The starting design is an 86-residue helical minibinder, and its target is a PD(D/E)XK endonuclease domain-containing protein from Persicobacter diffluens. All structures and binding outcomes here are computed predictions, not measurements.

Target sequence: MLFTQCINHKGLVGLAASWLKRRKPSNQISCTEVFTELVTINNTGEIPDVIGFNYWTSVVVEVKTSRADFLRDRKKPFRQEPIKGMGEFRYYCVPKGLVKKDELPNSWGLLEYDSGKLVCSLLPERMKSNAVEERIFLLSALRRLKK

Starting design: SSELAEKLISLIKNALDPKNPYGADKLILFIELNKDKIKELSPEDREEVKEEFEIYVDPIEKSDEENTEAQDIFLQSYDHFVYLIQ

Here is the predicted structure of the unmutated complex.
């Protein structure tokens, strides 16, 4: 019973992907193309759990289901130098209560899972992203689709 | 109205016209290229442009039909504009 009430990483990734595609208020950023856990060759080692694009921006959602994984993620090089990271808008996505708003890196938003749905409890601010890495990602994705 | 607001309204009115191919694409590009000036629009101009957008957005959102690509681009243009003027 209680195990079936716990959401795992893969489940949260799926919800985050659906959330990015869903038409939402403008400040939460809706995407037209969304990719999950796509491993690409890149220069930074970043593998976004979820990345979405629309006609004017990009969005990354990092899914964490344990506090240890959240703390470890914050120490990654492309988190320490935000310009190296993908996504002009960035969210952590976690079970409700796992992370406090004041623990987030500057400009990151927060999606919290509660009772089967995601709620945006902190809006992100637009940041400059690594556009070269985003282009490489999109090219990789395109090549995989063209078979 | 400022020249910027008048241009935005003209682009919005023509964005989904079937006789204006790529009209929605032109609109979203114009918004991105002028985003810094758009952030400086007066409250009156912001409301005027937003009202023009909503004439077209409301029917799209109420429709049962799947959006065309142009309609999706148009909705993205609206979202981008609203984001900029917040």
């Amino acid at each position: 019973m209680l195990f079936t009430q716990c959401i795992n990483h893969k489940g949260l990734v799926g919800l985050a992907a659906s959330w990015l595609k869903r038409r939402k208020p403008s400040n939460q950023i809706s995407c037209t193309e969304v990719f999950t856990e796509l491993v690409t060759i890149n220069n930074t080692g970043e593998i976004p759990d979820v990345i979405g694009f629309n006609y004017w921006t990009s969005v990354v959602v990092e899914v964490k289901t344990s506090r240890a994984d959240f703390l470890r993620d914050r120490k990654k090089p492309f988190r320490q130098e935000p310009i190296k990271g993908m996504g002009e808008f960035r969210y952590y996505c976690v079970p409700k209560g796992l992370v406090k708003k004041d623990e987030l890196p500057n400009s990151w938003g927060l999606l919290e899972y509660d009772s089967g749905k995601l709620v945006c409890s902190l809006l992100p601010e637009r940041m400059k992203s690594n556009a070269v890495e985003e282009r490489i990602f999109l090219l990789s994705a395109l090549r995989r689709l063209k078979k | 109205s400022s020249e910027l607001a008048e241009k935005l309204i003209s682009l919005i009115k023509n964005a989904l016209d079937p006789k204006n191919p790529y009209g929605a694409d032109k609109l979203i590009l114009f918004i991105e290229l002028n985003k810094d000036k758009i952030k400086e629009l007066s409250p009156e101009d912001r409301e005027e442009v937003k009202e023009e957008f909503e004439i077209y957005v409301d029917p799209i959102e109420k429709s049962d039909e799947e959006n065309t690509e142009a309609q999706d681009i148009f909705l993205q243009s609206y979202d981008h504009f609203v984001y900029l003027i917040q």

The binder meets the target mainly through its fourth helix, which lies across a patch made largely of loops. Binder Asp79 and Glu61, the latter from helix 3, form salt bridges with target Arg23, and binder Leu75 rests against the same arginine. Binder Gln76 hydrogen-bonds to the target, while binder His80 and Tyr83 both lean on target Trp56. Binder Ile28 and Ile73 touch target Tyr55, and binder Lys35 sits near another positive charge, target Arg126. This design is the first reference, meaning the best design so far, on which each round builds.

Round 1 places Tyr83Asn in the reference, and the substitution seems unfavorable to predicted binding. On helix 4, the tyrosine lies against target Ile29, Trp56 and Phe89, a hydrophobic cluster. With asparagine, the binder cannot be placed reliably, so there are no new contacts to read. A short polar amide is probably a poor cover for that surface. Tyr83 stays.

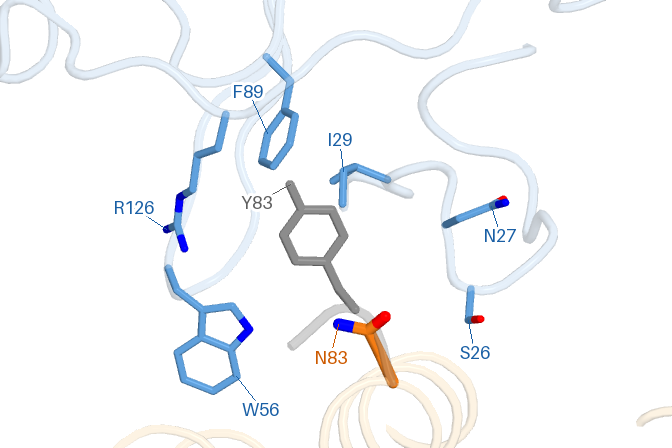
Binder Tyr83Asn, with the old side chain in gray, the new one in orange, and target residues including Ile29, Trp56 and Phe89 in blue. The close-ups each come from a single predicted structure, whose polar contacts are dashed; the text follows the consensus of the predictions, so the two can differ.

In round 2, His80Ile is a weaker predicted binder than the reference. The histidine ring, also on helix 4, rests on target Trp56, whereas the variant has no dependable binding geometry. A branched aliphatic side chain may fit the indole less well than a flat ring does. The substitution is dropped.

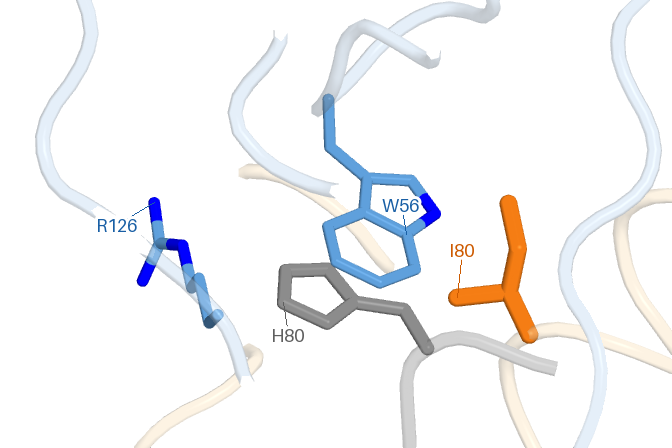
Binder His80Ile beside target Trp56 and Arg126.

Modelling Gln76His in round 3 suggests unchanged binding. The glutamine, on helix 4, hydrogen-bonds to target Asn54 and the backbone of target Ser30, and lies against target Thr32. Histidine makes neither bond but touches all three residues and target Tyr55, while binder Tyr83 gains a hydrogen bond to the backbone of target Arg126. The gains may offset the losses. The reference stands.

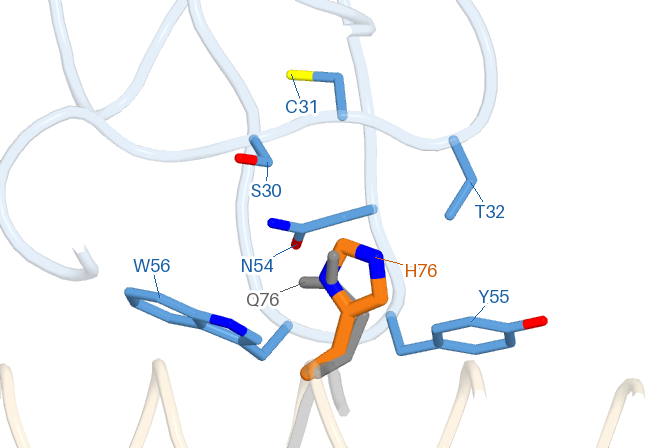
Binder Gln76His with target Ser30, Thr32, Asn54 and Tyr55.

The Asp79Leu variant of round 4 loses predicted affinity. The aspartate pairs with target Arg23 and sits against target Ser26; with leucine, no trustworthy arrangement of the complex emerges. The likely cost is putting a hydrocarbon where the target offers a charge and a hydroxyl group. Asp79 is kept.

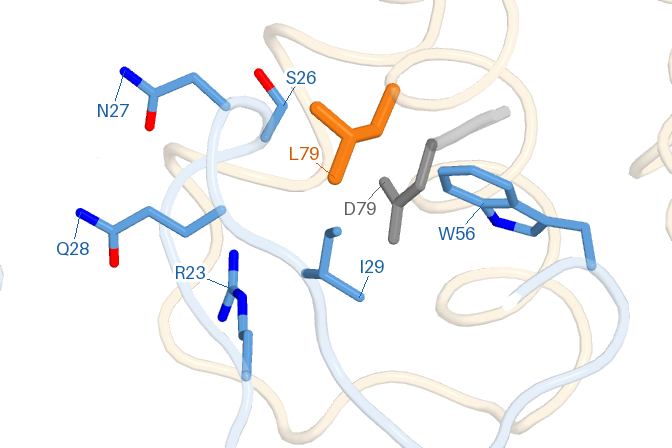
Binder Asp79Leu among target residues including Arg23, Ser26 and Trp56.

In round 5, Gln76Ser is predicted to strengthen binding. The glutamine's hydrogen bonds to target Ser30 and Asn54 disappear. Serine instead nestles against target Tyr55 and uses its backbone to hydrogen-bond to target Trp56. A smaller side chain may let helix 4 settle more comfortably against this aromatic loop. The variant becomes the reference.

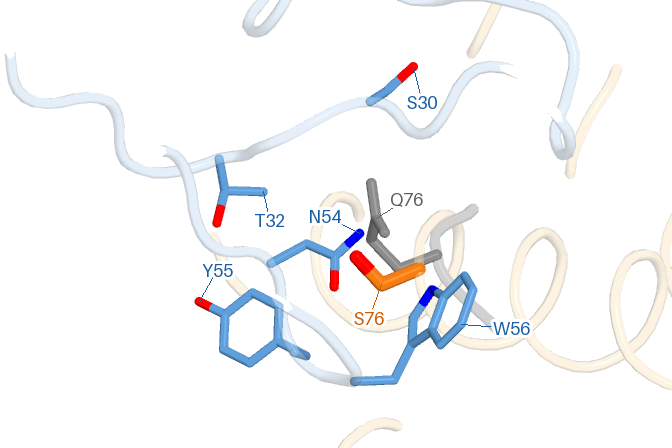
Binder Gln76Ser with target Ser30, Asn54, Tyr55 and Trp56.

According to the round 6 prediction, Glu69Asp binds no differently from the reference. The glutamate, early in helix 4, only grazes target Tyr55, and the shorter aspartate makes no lasting contact. The charge is conserved and the lost contact is marginal, which probably explains the indifference. Glu69 remains.

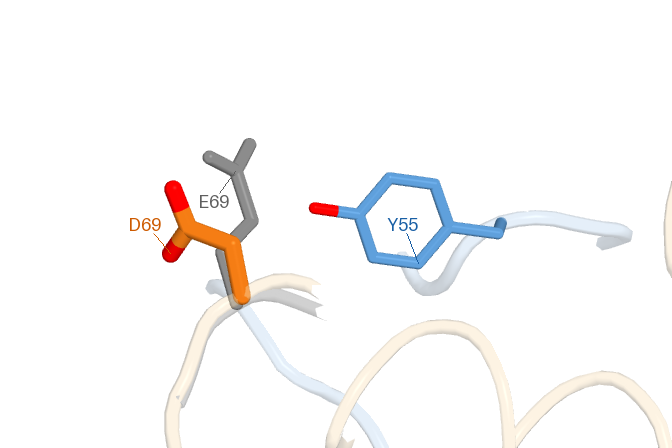
Binder Glu69Asp near target Tyr55.

Round 7 introduces Leu75Trp, which appears inconsequential for predicted binding. Tryptophan keeps the leucine's contact with target Arg23 and also reaches target Ser30, but the surroundings rearrange. Binder Glu61 and Asp79 lose their salt bridges to the arginine, and binder Ser76 loses its backbone bond to target Trp56. In exchange, binder Asp79 hydrogen-bonds to that tryptophan, and binder Tyr83 meets target Ser26 and Asn27. It seems that other contacts can make up for the salt bridges, though with no net gain. Leu75 stays.

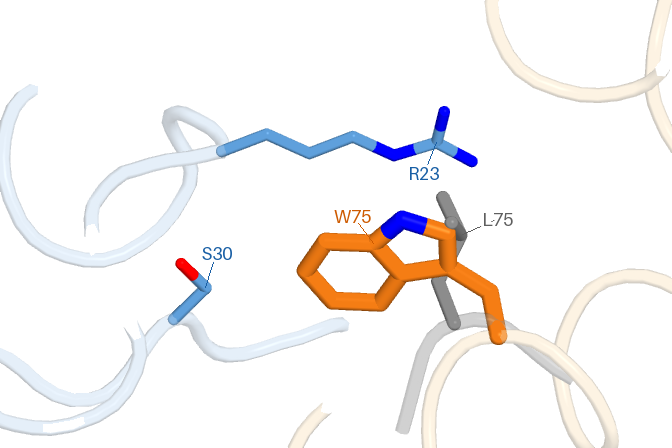
Binder Leu75Trp with target Arg23 and Ser30.

In round 8, His80Tyr is a stronger predicted binder than the reference. Tyrosine preserves the ring contact with target Trp56 and adds a hydrogen bond to target Arg126. Its advantage plausibly comes from doing two jobs, presenting an aromatic surface to the indole while extending a hydroxyl far enough to meet the arginine. Tyr80 joins Ser76 in the reference.

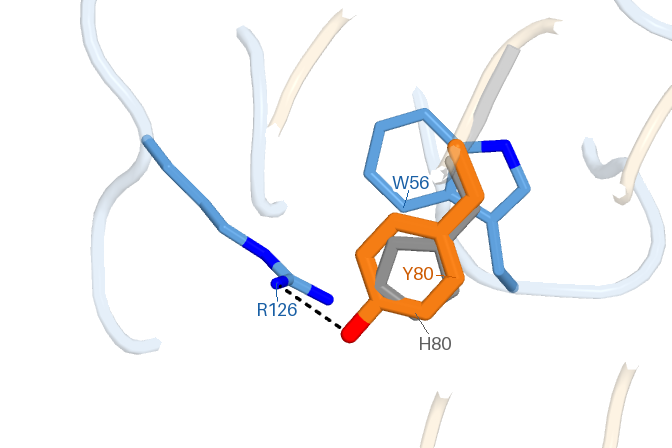
Binder His80Tyr with target Trp56 and Arg126.

Modelling Pro43Glu in round 9 points to unchanged binding. This position is on helix 3, away from the interface, and neither residue engages the target, so the added charge has no obvious partner there. The reference is left as it is.

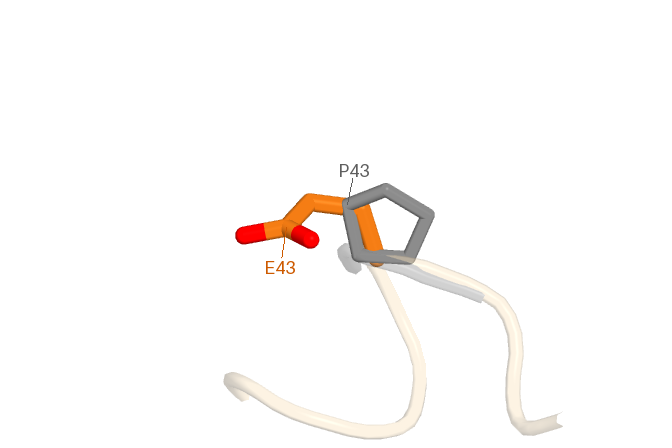
Binder Pro43Glu, with no target residue near enough to draw.

The Asp72Ser variant of round 10 keeps its predicted affinity. The aspartate on helix 4 rests against target Thr32, a strand residue, while serine merely brushes target Tyr55. The threonine contact apparently contributes little. The substitution is not carried forward.

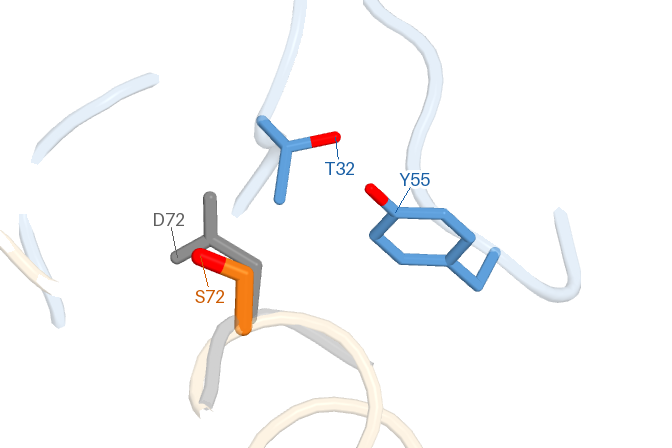
Binder Asp72Ser with target Thr32 and Tyr55.

In round 11, Asp79His and Tyr80Val together are predicted to weaken binding greatly. In the reference, Asp79 has a salt bridge to target Arg23 and a hydrogen bond to target Ser26, and Tyr80 engages target Trp56 and Arg126. The variant's position on the target is too uncertain to assign contacts. Removing a negative charge and its neighboring phenol probably undermines the middle of the interface, but the loss cannot be divided between the two. Both are discarded.

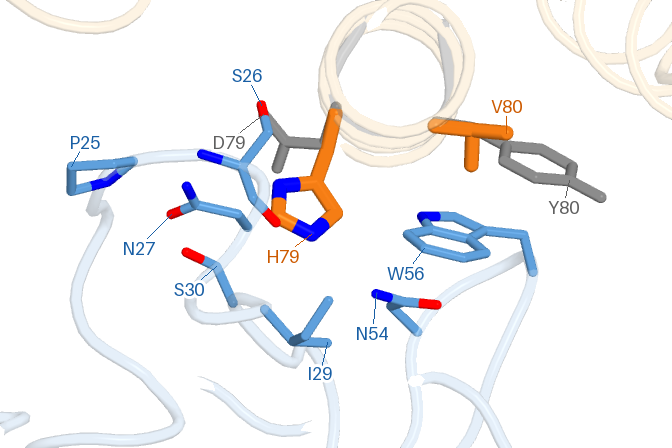
Binder Asp79His and Tyr80Val, laid onto the earlier design's pose, with target residues including Ser26, Asn54 and Trp56.

According to the round 12 prediction, the variant with Glu61Arg and Tyr80Trp binds worse than the reference. Arg61 still touches target Arg23, but a salt bridge has become a meeting of positive charges. Trp80 stays against target Trp56 without the hydrogen bond to target Arg126, and binder Tyr83 also loses contact with that arginine. Repulsion, the missing bond or both could be responsible. Neither substitution is kept.

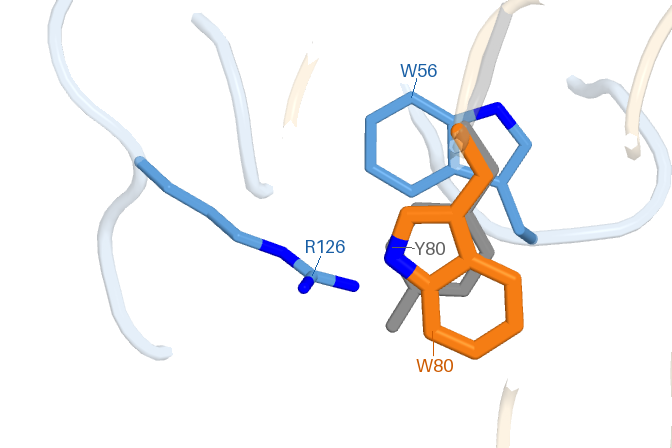
Binder Tyr80Trp beside target Trp56 and Arg126.

Round 13 places Tyr80Asn in the reference, and it seems highly unfavorable to predicted binding. The tyrosine's contacts with target Trp56 and Arg126 give way to a complex with no well-defined pose. Asparagine can form hydrogen bonds, but it is short and has no ring, which suggests that polarity alone is not enough here. Tyr80 stays.

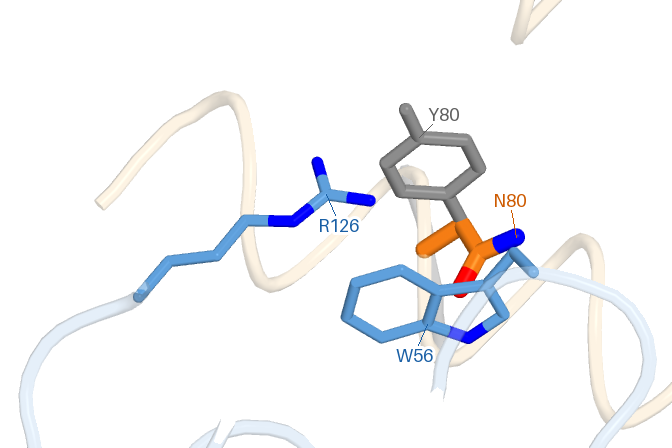
Binder Tyr80Asn, superimposed on the earlier design's pose, with target Trp56 and Arg126.

In round 14, the variant with Pro43Glu and Phe53Leu is a stronger predicted binder than the reference. Both positions lie on helix 3, and neither holds a contact with the target before or after, so the contacts do not explain the gain. Pro43Glu alone makes no difference to this same reference in round 9, which points to Phe53Leu, by itself or in combination. An adjustment of the binder's own packing is one possibility. Both substitutions enter the reference.

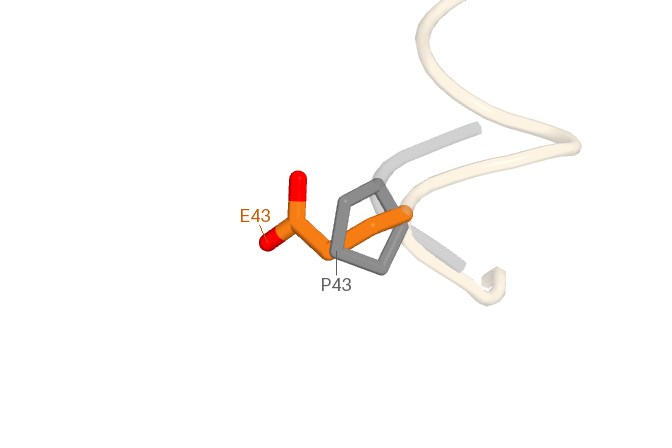
Binder Pro43Glu, with no target residue within drawing range.

Modelling Asp25Ser in round 15 suggests better binding to the target. Neither aspartate nor serine makes a persistent target contact from this site on helix 2. The substitution removes a negative charge, but the contacts offer no reason why it helps. Ser25 is carried forward.

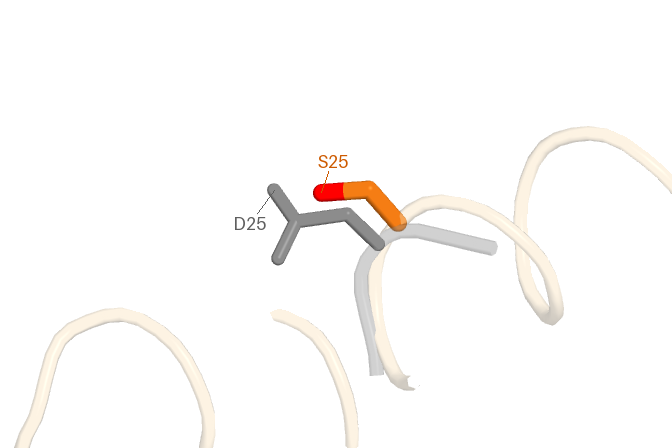
Binder Asp25Ser, with no target residue close enough to show.

The round 16 variant, Leu75Tyr with Tyr80Met, loses a great deal of predicted affinity. Tyr75 still lies against target Arg23 and Met80 against target Trp56, but position 80 no longer touches or hydrogen-bonds to target Arg126. Both salt bridges to target Arg23 vanish, as does the bond from binder Asp79 to target Ser26. New hydrogen bonds link binder Asn67 and the backbone of binder Ile60 to target Arg23, and binder Glu69 to target Tyr55, apparently without compensating. The tolerance for tryptophan at position 75 makes Tyr80Met the likelier cause, although neither substitution is tested alone. The reference stands.

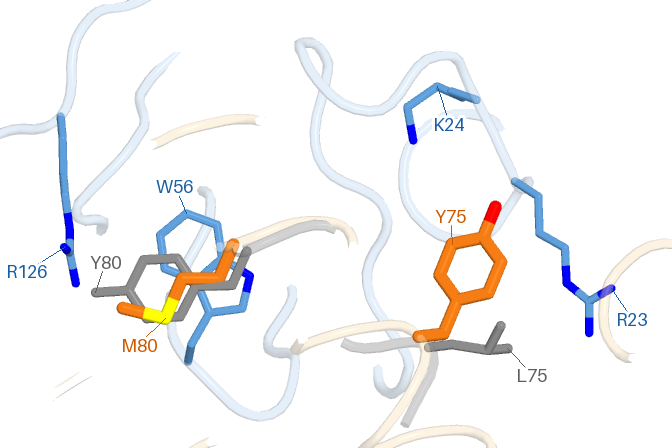
Binder Leu75Tyr and Tyr80Met with target Arg23, Lys24, Trp56 and Arg126.

In round 17, Glu69Asn and Ser76Pro are predicted to weaken binding sharply. Asn69 gives up only a glancing contact with target Tyr55. Ser76, in the current reference, sits against that tyrosine and hydrogen-bonds to its backbone; proline loses both interactions and shows just a backbone bond to target Trp56. Proline has no hydroxyl and tends to distort helices, so it is the more plausible cause, though the pair leaves this unproven. Both are dropped.

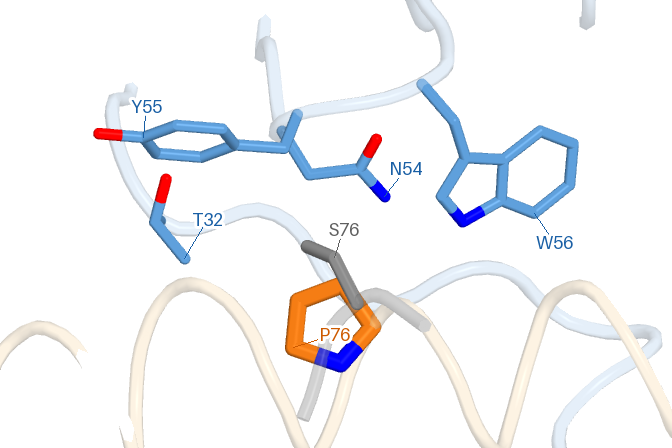
Binder Ser76Pro with target Thr32, Asn54, Tyr55 and Trp56.

According to the round 18 prediction, Glu69Asp, now on the updated reference, binds no differently from it. As in round 6, shortening the side chain removes a faint touch on target Tyr55 and adds nothing. The same result on two backgrounds suggests that this contact is peripheral. Glu69 remains.

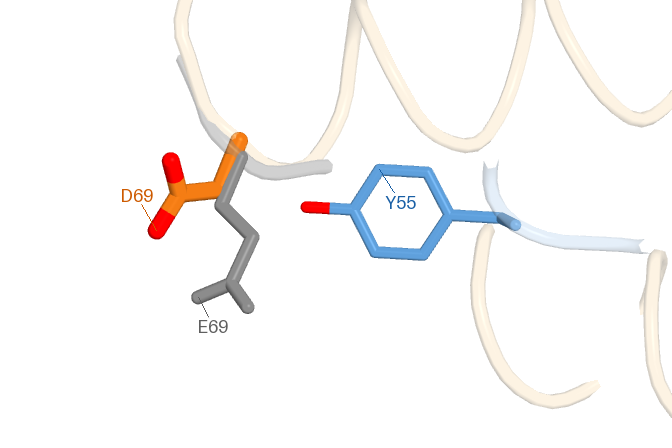
Binder Glu69Asp alongside target Tyr55.

The best design overall is the reference set in round 15, which carries Asp25Ser, Pro43Glu, Phe53Leu, Gln76Ser and His80Tyr. It is predicted to bind far better than the starting design, and its interface is modelled with confidence.

Final design: SSELAEKLISLIKNALDPKNPYGASKLILFIELNKDKIKELSEEDREEVKEELEIYVDPIEKSDEENTEAQDIFLSSYDYFVYLIQ

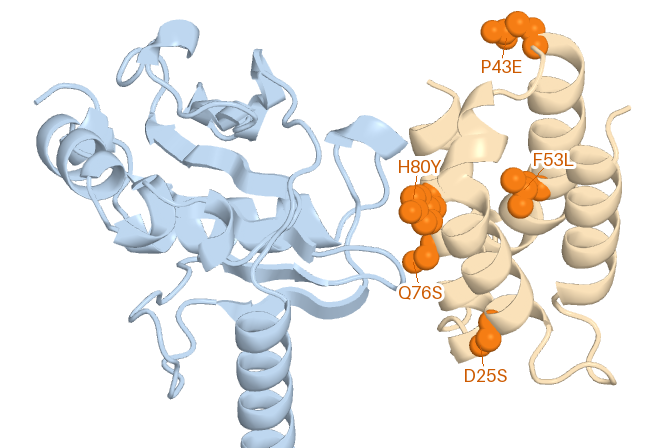
The whole final complex, with the target in pale blue, the binder in pale orange and the side chains that differ from the start as orange spheres.

The predictions favor a binder whose fourth helix carries the interface through positions 76, 79, 80 and 83. Position 80 does best with tyrosine, whose ring meets target Trp56 and which also hydrogen-bonds to target Arg126. A second tyrosine at 83 covers target Trp56 and Phe89. Position 76 favors a small, polar serine against target Tyr55 and its backbone. Aspartate at 79 suits target Arg23 and Ser26, with binder Glu61 supplying a second negative charge to the arginine.

There is more latitude at binder positions 69, 72 and 75, where the single substitutions tried leave predicted binding unchanged, and sites outside the interface on helices 2 and 3 can bring gains that the contacts do not explain. The predictions disfavor asparagine at 80 or 83, isoleucine at 80 and leucine at 79. On the less direct evidence of paired substitutions, they also argue against valine, methionine or tryptophan at 80, histidine at 79, proline at 76 and a positive charge at 61 facing target Arg23.